Engineer: The target is a HicB family antitoxin from an Acidobacteriota bacterium, possibly just one domain of it. Where does our nanobody sit?

Analyst: On a helical face beside a stretch of strand. The structures and outcomes here are computed from models of the interface, not measured.

Engineer: Both chains are numbered sequentially, without an antibody scheme. The target is MAVVHIEAEIPWRIRRVYGEHWVGICDPLELTVESETWADLMEDIALTLDAMLHDLLSNNELDQFLQDRGWTAHGPTDGAEAVRFDVPFIPALVQPDDSTAAFHR

The starting nanobody is QVQLVESGGGSVQAGGSLRLSCAASGSISSFFRLGWFRQAPGKEREGVAALYRRLNYTYYANSVKGRFTVSLDNAKNTVYLQMNSLKPEDTALYYCAAGELSAGPGYYDGSDNYWGQGTQVTVSA

The predicted pose of the binder on its target:
């Protein structure tokens, strides 16, 4: 498994929905993820970003997608090996009991 | 063990619509990716559309964007593919596929998927 490291700043707003689960929202990419635990949410966000880049690669759209956003990719370019994308993201927890604060972006 | 059964294929004239269904005979809660592949005679199998559980993200091949919609009915354990504005080049055997969380190229090219037997879609000019 070859790893391609992505340089990007990808903000995610994270909040707990009352009682039961976690929601992450990425406004720049228009993505929403829901998971049962914080750890599951972090894993699901990482998997989503990896899957999205694989889908873009499948459509021959990855290079343009990265260029349009100023993201860069570093790692092996040999297409003979399996590739995993390591896509960083920036989670920011919204504090649920502060009703006067704006949602953290 | 999960079995996937496709239905809804058939023959239609260009410009027509079809809705494919894929019923799962087991829990789909462990699957990360649910979707559709197709294979035309003499061509390689290609991904058509996919959705990712617990996410609002969906994938569509460029050739079907704006015409096809994938969806999931959790209560019925059924994945749908709504195909509108069909073209003769959409003629193919359509497969439902389900993938668990895994790493590696098989995950995205379908080699690690659970597969249905396929349903034929034929679009005449």
């Amino acid at each position: 498994m070859a790893v391609v490291h992505i340089e990007a700043e990808i903000p995610w707003r994270i909040r707990r929905v009352y009682g039961e689960h976690w929601v992450g929202i990425c406004d720049p990419l228009e993505l929403t993820v829901e998971s049962e635990t914080w750890a599951d949410l972090m894993e699901d966000i990482a998997l989503t970003l990896d899957a999205m880049l694989h889908d873009l690669l499948s459509n021959n759209e990855l290079d343009q997608f990265l260029q349009d956003r100023g993201w860069t990719a570093h790692g092996p370019t040999d297409g003979a090996e399996a590739v995993r994308f390591d896509v960083p993201f920036i989670p920011a927890l919204v504090q649920p009991d502060d009703s006067t604060a704006a949602f953290h972006r | 063990q999960v079995q996937l059964v496709e239905s809804g294929g058939g023959s239609v004239q260009a410009g027509g619509s079809l809705r494919l269904s894929c019923a799962a005979s087991g829990s789909i809660s462990s699957f990360f990716r649910l979707g559709w592949f197709r294979q035309a005679p003499g061509k390689e199998r290609e991904g058509v559309a996919a959705l990712y559980r617990r996410l609002n993200y969906t994938y569509y091949a460029n050739s079907v964007k704006g015409r096809f919609t994938v969806s999931l009915d959790n209560a019925k354990n059924t994945v749908y593919l709504q195909m509108n504005s069909l073209k003769p080049e959409d003629t193919a055997l359509y497969y439902c596929a389900a993938g668990e969380l895994s790493a590696g190229p098989g995950y995205y090219d379908g080699s690690d998927n659970y597969w249905g037997q396929g349903t034929q879609v034929t679009v005449s000019a």

Analyst: The site covers target strand residues E30 to E34 and helical residues between D44 and E61, mixing acidic side chains with hydrophobic ones. The binder's CDR2 spans both parts, flanked by CDR1, CDR3 and some framework.

Engineer: Does the binder substitution Y57I help or hurt binding?

Analyst: It hurts, by prediction. This CDR2 tyrosine rests against target L31 and M52 and hydrogen-bonds to target D55. Isoleucine lacks both ring and hydroxyl, which may be the cost, though the mutant's position is uncertain.

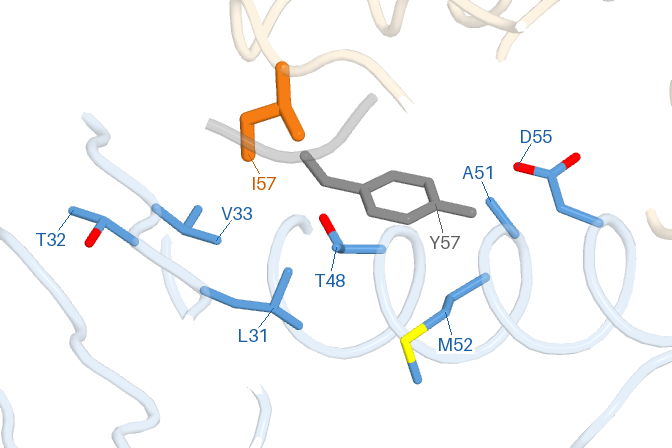
Binder substitution Y57I near target L31, M52 and D55, with the old side chain gray, the new one orange and target residues blue. The close-ups each come from a single predicted structure, whose polar contacts are dashed; the discussion ignores those that don't recur across predictions.

Engineer: How does R54L fare against the current lead, still our starting design?

Analyst: Far worse in the prediction. The CDR2 arginine pairs its backbone with target E34 and forms a salt bridge with target D44. The mutant has no reliable placement, but leucine offers nothing polar to these acidic neighbors.

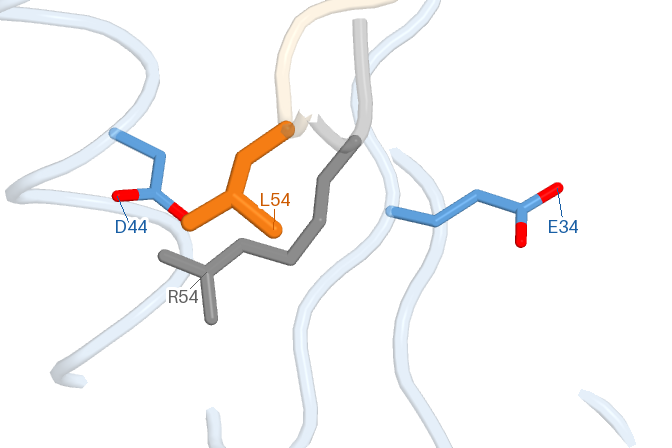
R54L overlaid on the earlier pose, with target E34 and D44.

Engineer: Would Y59M bind better or worse?

Analyst: Much worse, as modelled. This CDR2 ring lies against target D55. A flexible methionine may replace that flat surface poorly, although its own contacts are unresolved.

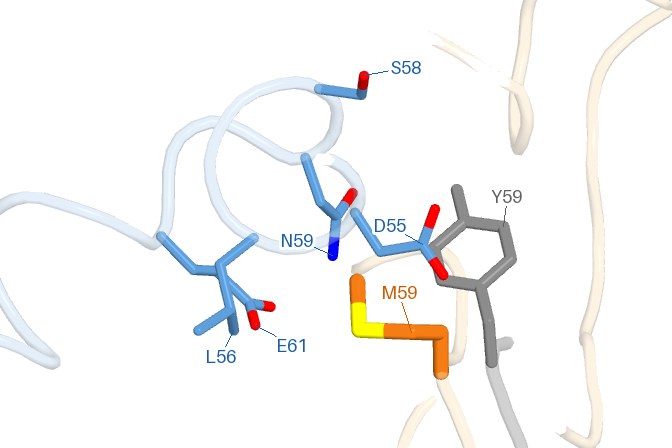
Y59M with target D55, S58 and N59.

Engineer: What's the effect of G104E, in CDR3?

Analyst: Negative, by prediction, with no dependable pose. The glycine only grazes target M1, so its contacts explain little. Adding negative charge near an acidic target is one possible cause.

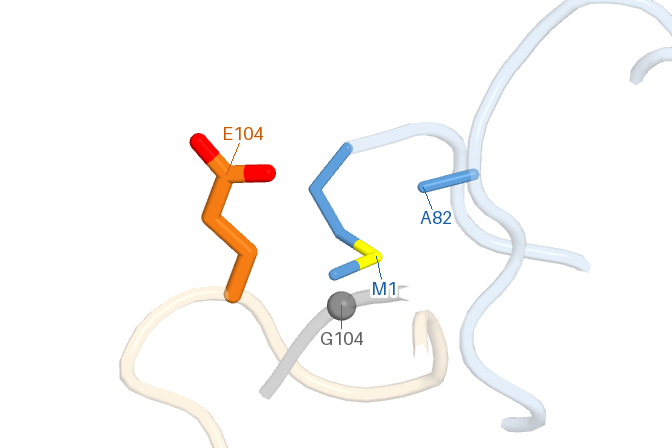
G104E overlaid on the earlier pose, with target M1 and A82.

Engineer: Do L55W and Y57L together help or hurt?

Analyst: They are predicted to hurt badly. Binder L55 sits against target V33 and T48, where tryptophan may be too large, while Y57L removes the hydroxyl that reaches target D55. The placement is doubtful, and I can't divide the blame.

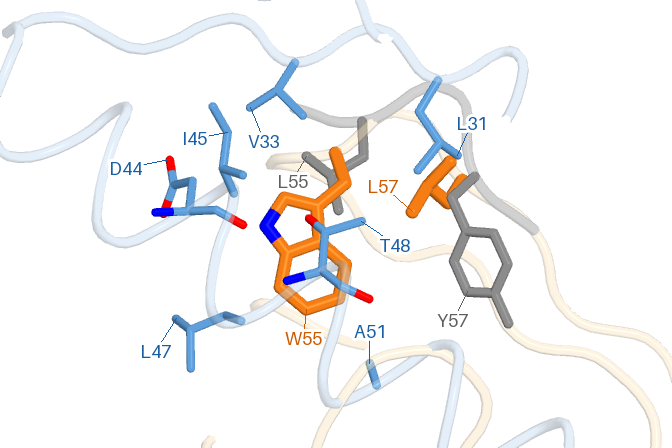
L55W and Y57L overlaid on the earlier pose, with target L31, V33 and T48.

Engineer: How does L55T fare?

Analyst: Far better in the prediction, so it becomes the current lead. Threonine keeps leucine's contacts with target V33 and T48 and adds a hydrogen bond to the backbone of target T32. A strand's edge exposes polar backbone groups, which probably suits a small side chain able to both pack and bond.

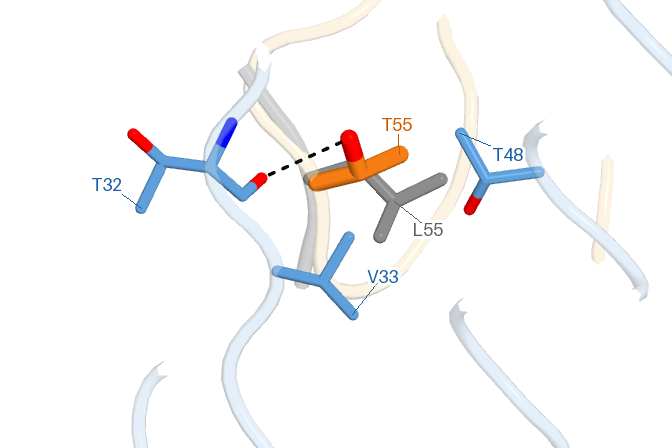
L55T with target T32, V33 and T48.

Engineer: Would N56G bind better or worse than that lead?

Analyst: Far worse, as computed. This CDR2 asparagine hydrogen-bonds to the backbone of target E30 and T32 and lies against target L31. Glycine drops the side chain and may loosen the loop, though the model can't place this mutant with confidence.

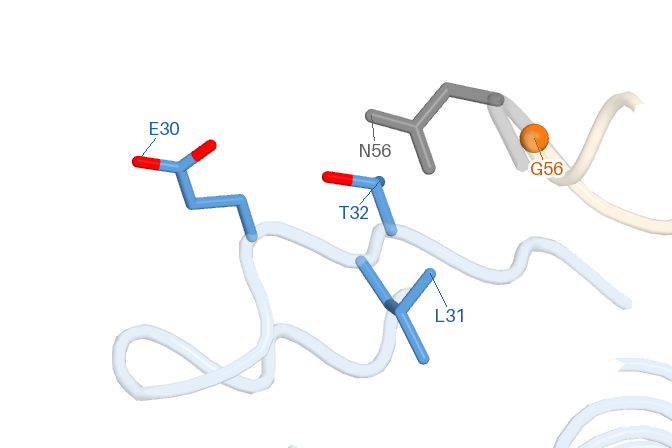
N56G with target E30, L31 and T32.

Engineer: What's the effect of G104S?

Analyst: The predicted effect is positive, and serine joins T55 in the current lead. Glycine has no consistent contact here and serine merely brushes target M1, too little to explain the gain. It might steady CDR3 without glutamate's size or charge.

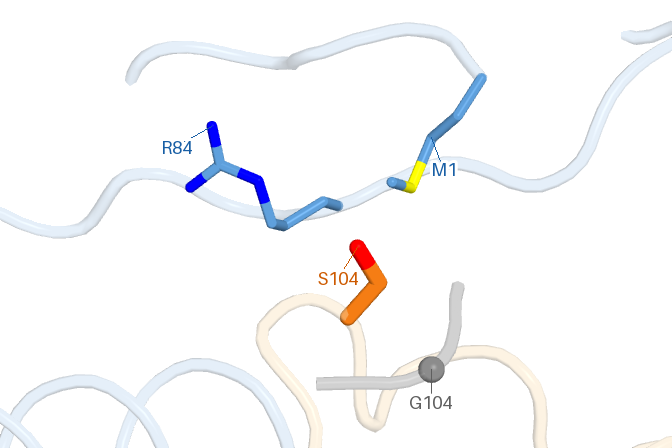
G104S with target M1 and R84, the old binder overlaid on the new pose.

Engineer: Does Y57N with Y59H help or hurt?

Analyst: It hurts greatly in the model, and the binder adopts another pose. Binder N57 reaches the target T32 backbone but gives up tyrosine's contacts with target M52 and D55. Binder H59 still touches D55 but lacks the lead's hydrogen bond to target S58. Polar replacements alone apparently can't stand in for this pair of tyrosines.

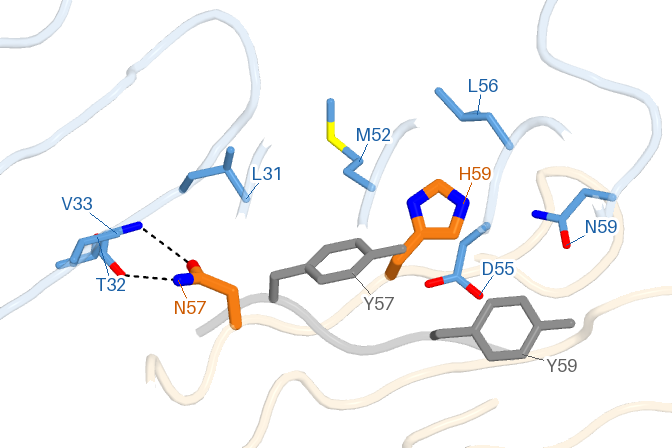
Y57N and Y59H with target T32, M52 and D55.

Engineer: How do G106D and Y108M, both in CDR3, fare?

Analyst: About equally with the current lead, by prediction, so neither is kept. Methionine loses tyrosine's packing against target A51 and H54, while aspartate skims target A82, where glycine had no regular partner. Either that packing matters little or the substitutions offset each other.

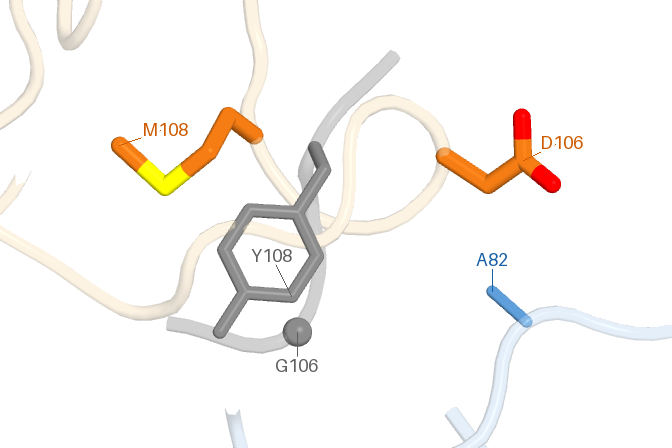
G106D and Y108M with target A82, the old binder overlaid on the new pose.

Engineer: Would R54E with G106N bind better or worse?

Analyst: Much worse, as predicted. Binder E54 keeps the backbone pairing with target E34, but loses the salt bridge to target D44 and puts like charge beside E34. Binder N106 makes only glancing contact. The pose shifts, and despite some new contacts, binder T55, Y57 and Y59 lose hydrogen bonds. Repulsion is a plausible cause, though it isn't isolated.

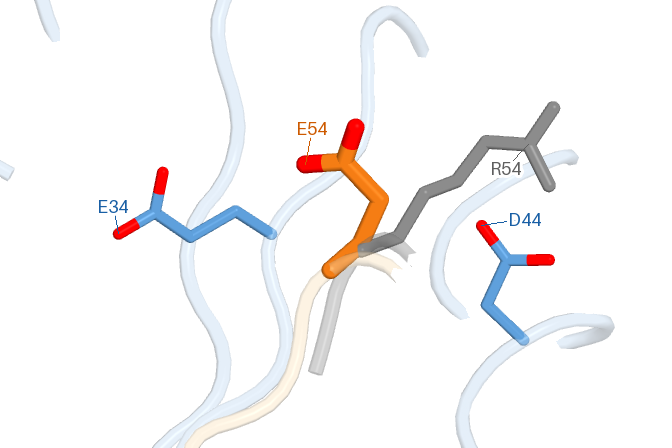
R54E with target E34 and D44.

Engineer: What's the effect of G106T alone?

Analyst: Neutral in the prediction, and the current lead stands. Neither glycine nor threonine holds a lasting contact, so this position seems peripheral.

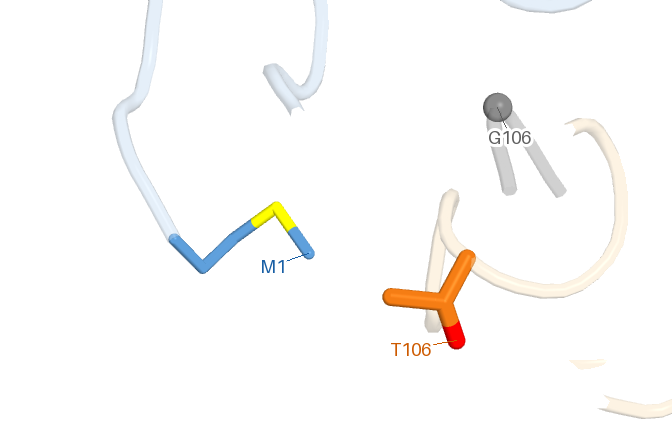
G106T with target M1, the old binder overlaid on the new pose.

Engineer: Does F32W with Y57V help or hurt?

Analyst: It is expected to hurt severely. In CDR1, tryptophan keeps phenylalanine's contact with target L47 but trades A51 for T48. Valine still touches target L31 but loses M52 and D55. The binder shifts, and its R54 and T55 lose their bonds to the strand. This fits a need for tyrosine at 57, although tryptophan may contribute.

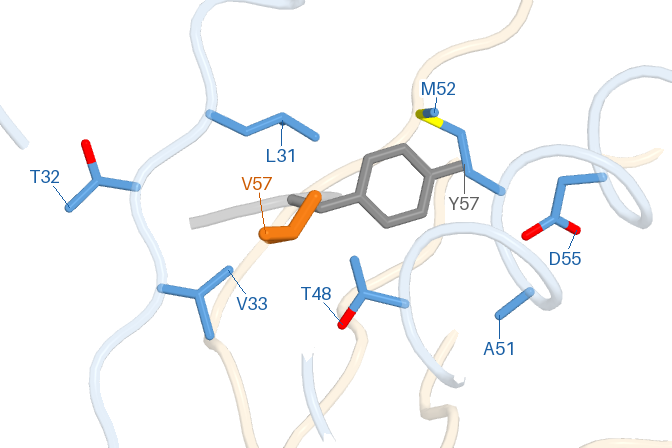
Y57V with target L31, T48, M52 and D55.

Engineer: How does Y59R fare?

Analyst: Far worse, as modelled. Arginine touches target D55 but forms no salt bridge, and tyrosine's bond to target S58 disappears. Binder framework residues Y60 and N62 also lose backbone bonds to target N59. The tyrosine may help seat that neighboring framework.

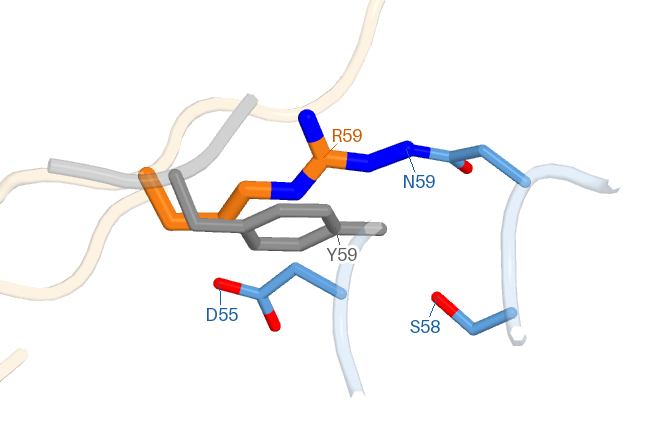
Y59R with target D55, S58 and N59.

Engineer: Would N56M bind better or worse?

Analyst: Far worse, by prediction. Methionine keeps the backbone pairing with target T32, but can't reproduce asparagine's side-chain bonds to the target E30 and T32 backbone. The pose moves, and binder R54 and T55 lose their strand bonds too. Taken with glycine, this suggests the amide itself matters.

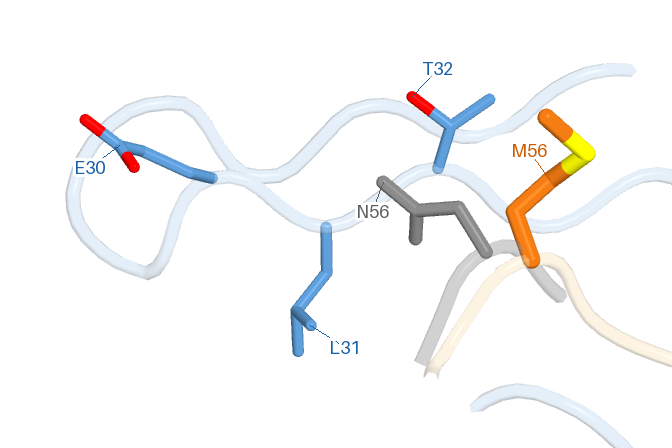
N56M with target E30, L31 and T32.

Engineer: What's the effect of R54H with A103G?

Analyst: Positive in the prediction, and both enter the current lead. Histidine keeps the backbone pairing with target E34 and packs against target D44 in place of the salt bridge. In CDR3, glycine gives up alanine's faint contact with target R84, and binder Y59 loses its bond to target S58. The contacts don't explain the gain or assign credit, but the salt bridge appears dispensable.

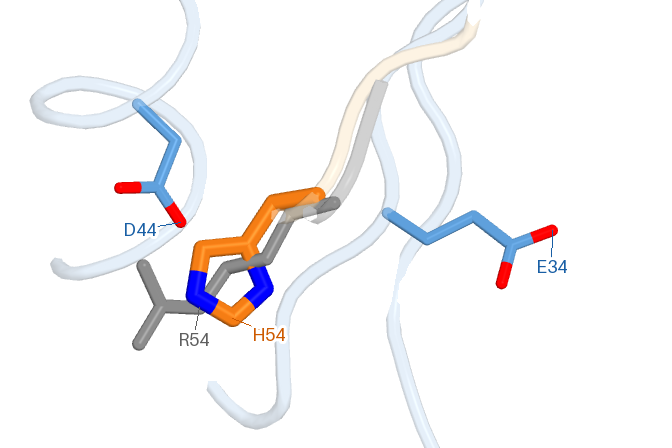
R54H with target E34 and D44.

Engineer: Do P105A and G110F, in CDR3, help or hurt?

Analyst: Neither, as computed, so they aren't kept. Alanine loses proline's slight touch on target M1. Phenylalanine makes new contacts with target A51 and H54, but binder Y108 loses its packing on that histidine and its bond to target D50. One ring seems simply to take over from another.

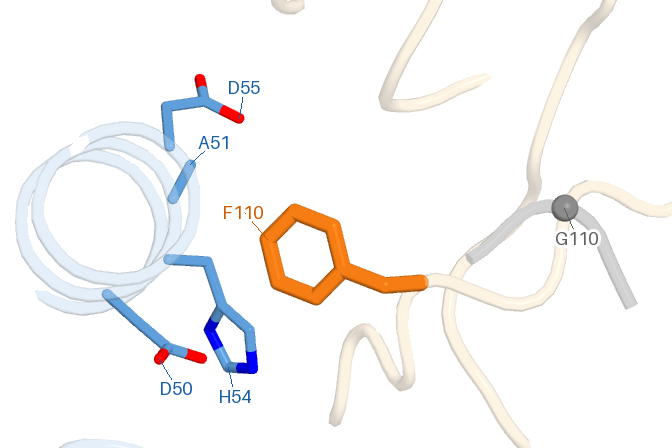
G110F with target D50, A51 and H54, the old binder overlaid on the new pose.

Engineer: Which design comes out best overall?

Analyst: The one carrying R54H, L55T, A103G and G104S. It is predicted to bind far better than the start, with a confidently modelled interface. Its sequence is QVQLVESGGGSVQAGGSLRLSCAASGSISSFFRLGWFRQAPGKEREGVAALYRHTNYTYYANSVKGRFTVSLDNAKNTVYLQMNSLKPEDTALYYCAAGELSGSPGYYDGSDNYWGQGTQVTVSA

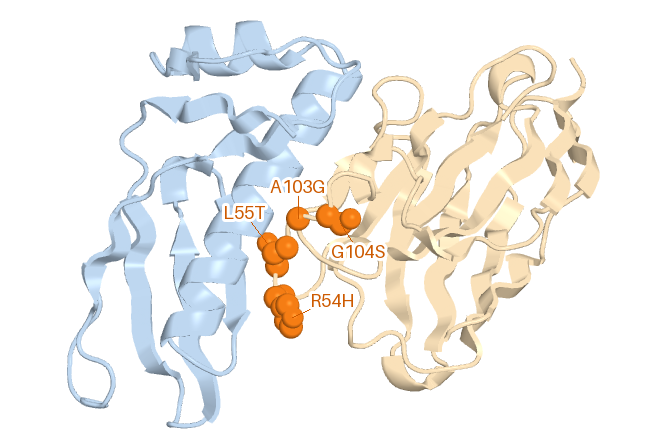
The final complex, with the target pale blue, the binder pale orange and side chains that differ from the start as orange spheres.

Engineer: So what does this target want from a binder?

Analyst: The predictions favor a CDR2 that grips both strand and helix. Along the strand, that means a small hydroxyl-bearing threonine at binder position 55 and asparagine at 56, both bonding to target backbone. At 54, histidine or arginine suits the acidic surroundings. On the helix, they favor tyrosines at binder 57 and 59, around target D55. Binder F32, Y52 and Y108 add aromatic contacts, and binder Y60, N62 and K65 hold target N59 and E61, though none of these is varied alone.

CDR3 seems more forgiving, with small, uncharged residues at 103 and 104 in the best design. The predictions argue against replacing those two CDR2 tyrosines or the asparagine, against leucine at 54 or glutamate at 104, and, less cleanly, against glutamate at 54 or great bulk at 55.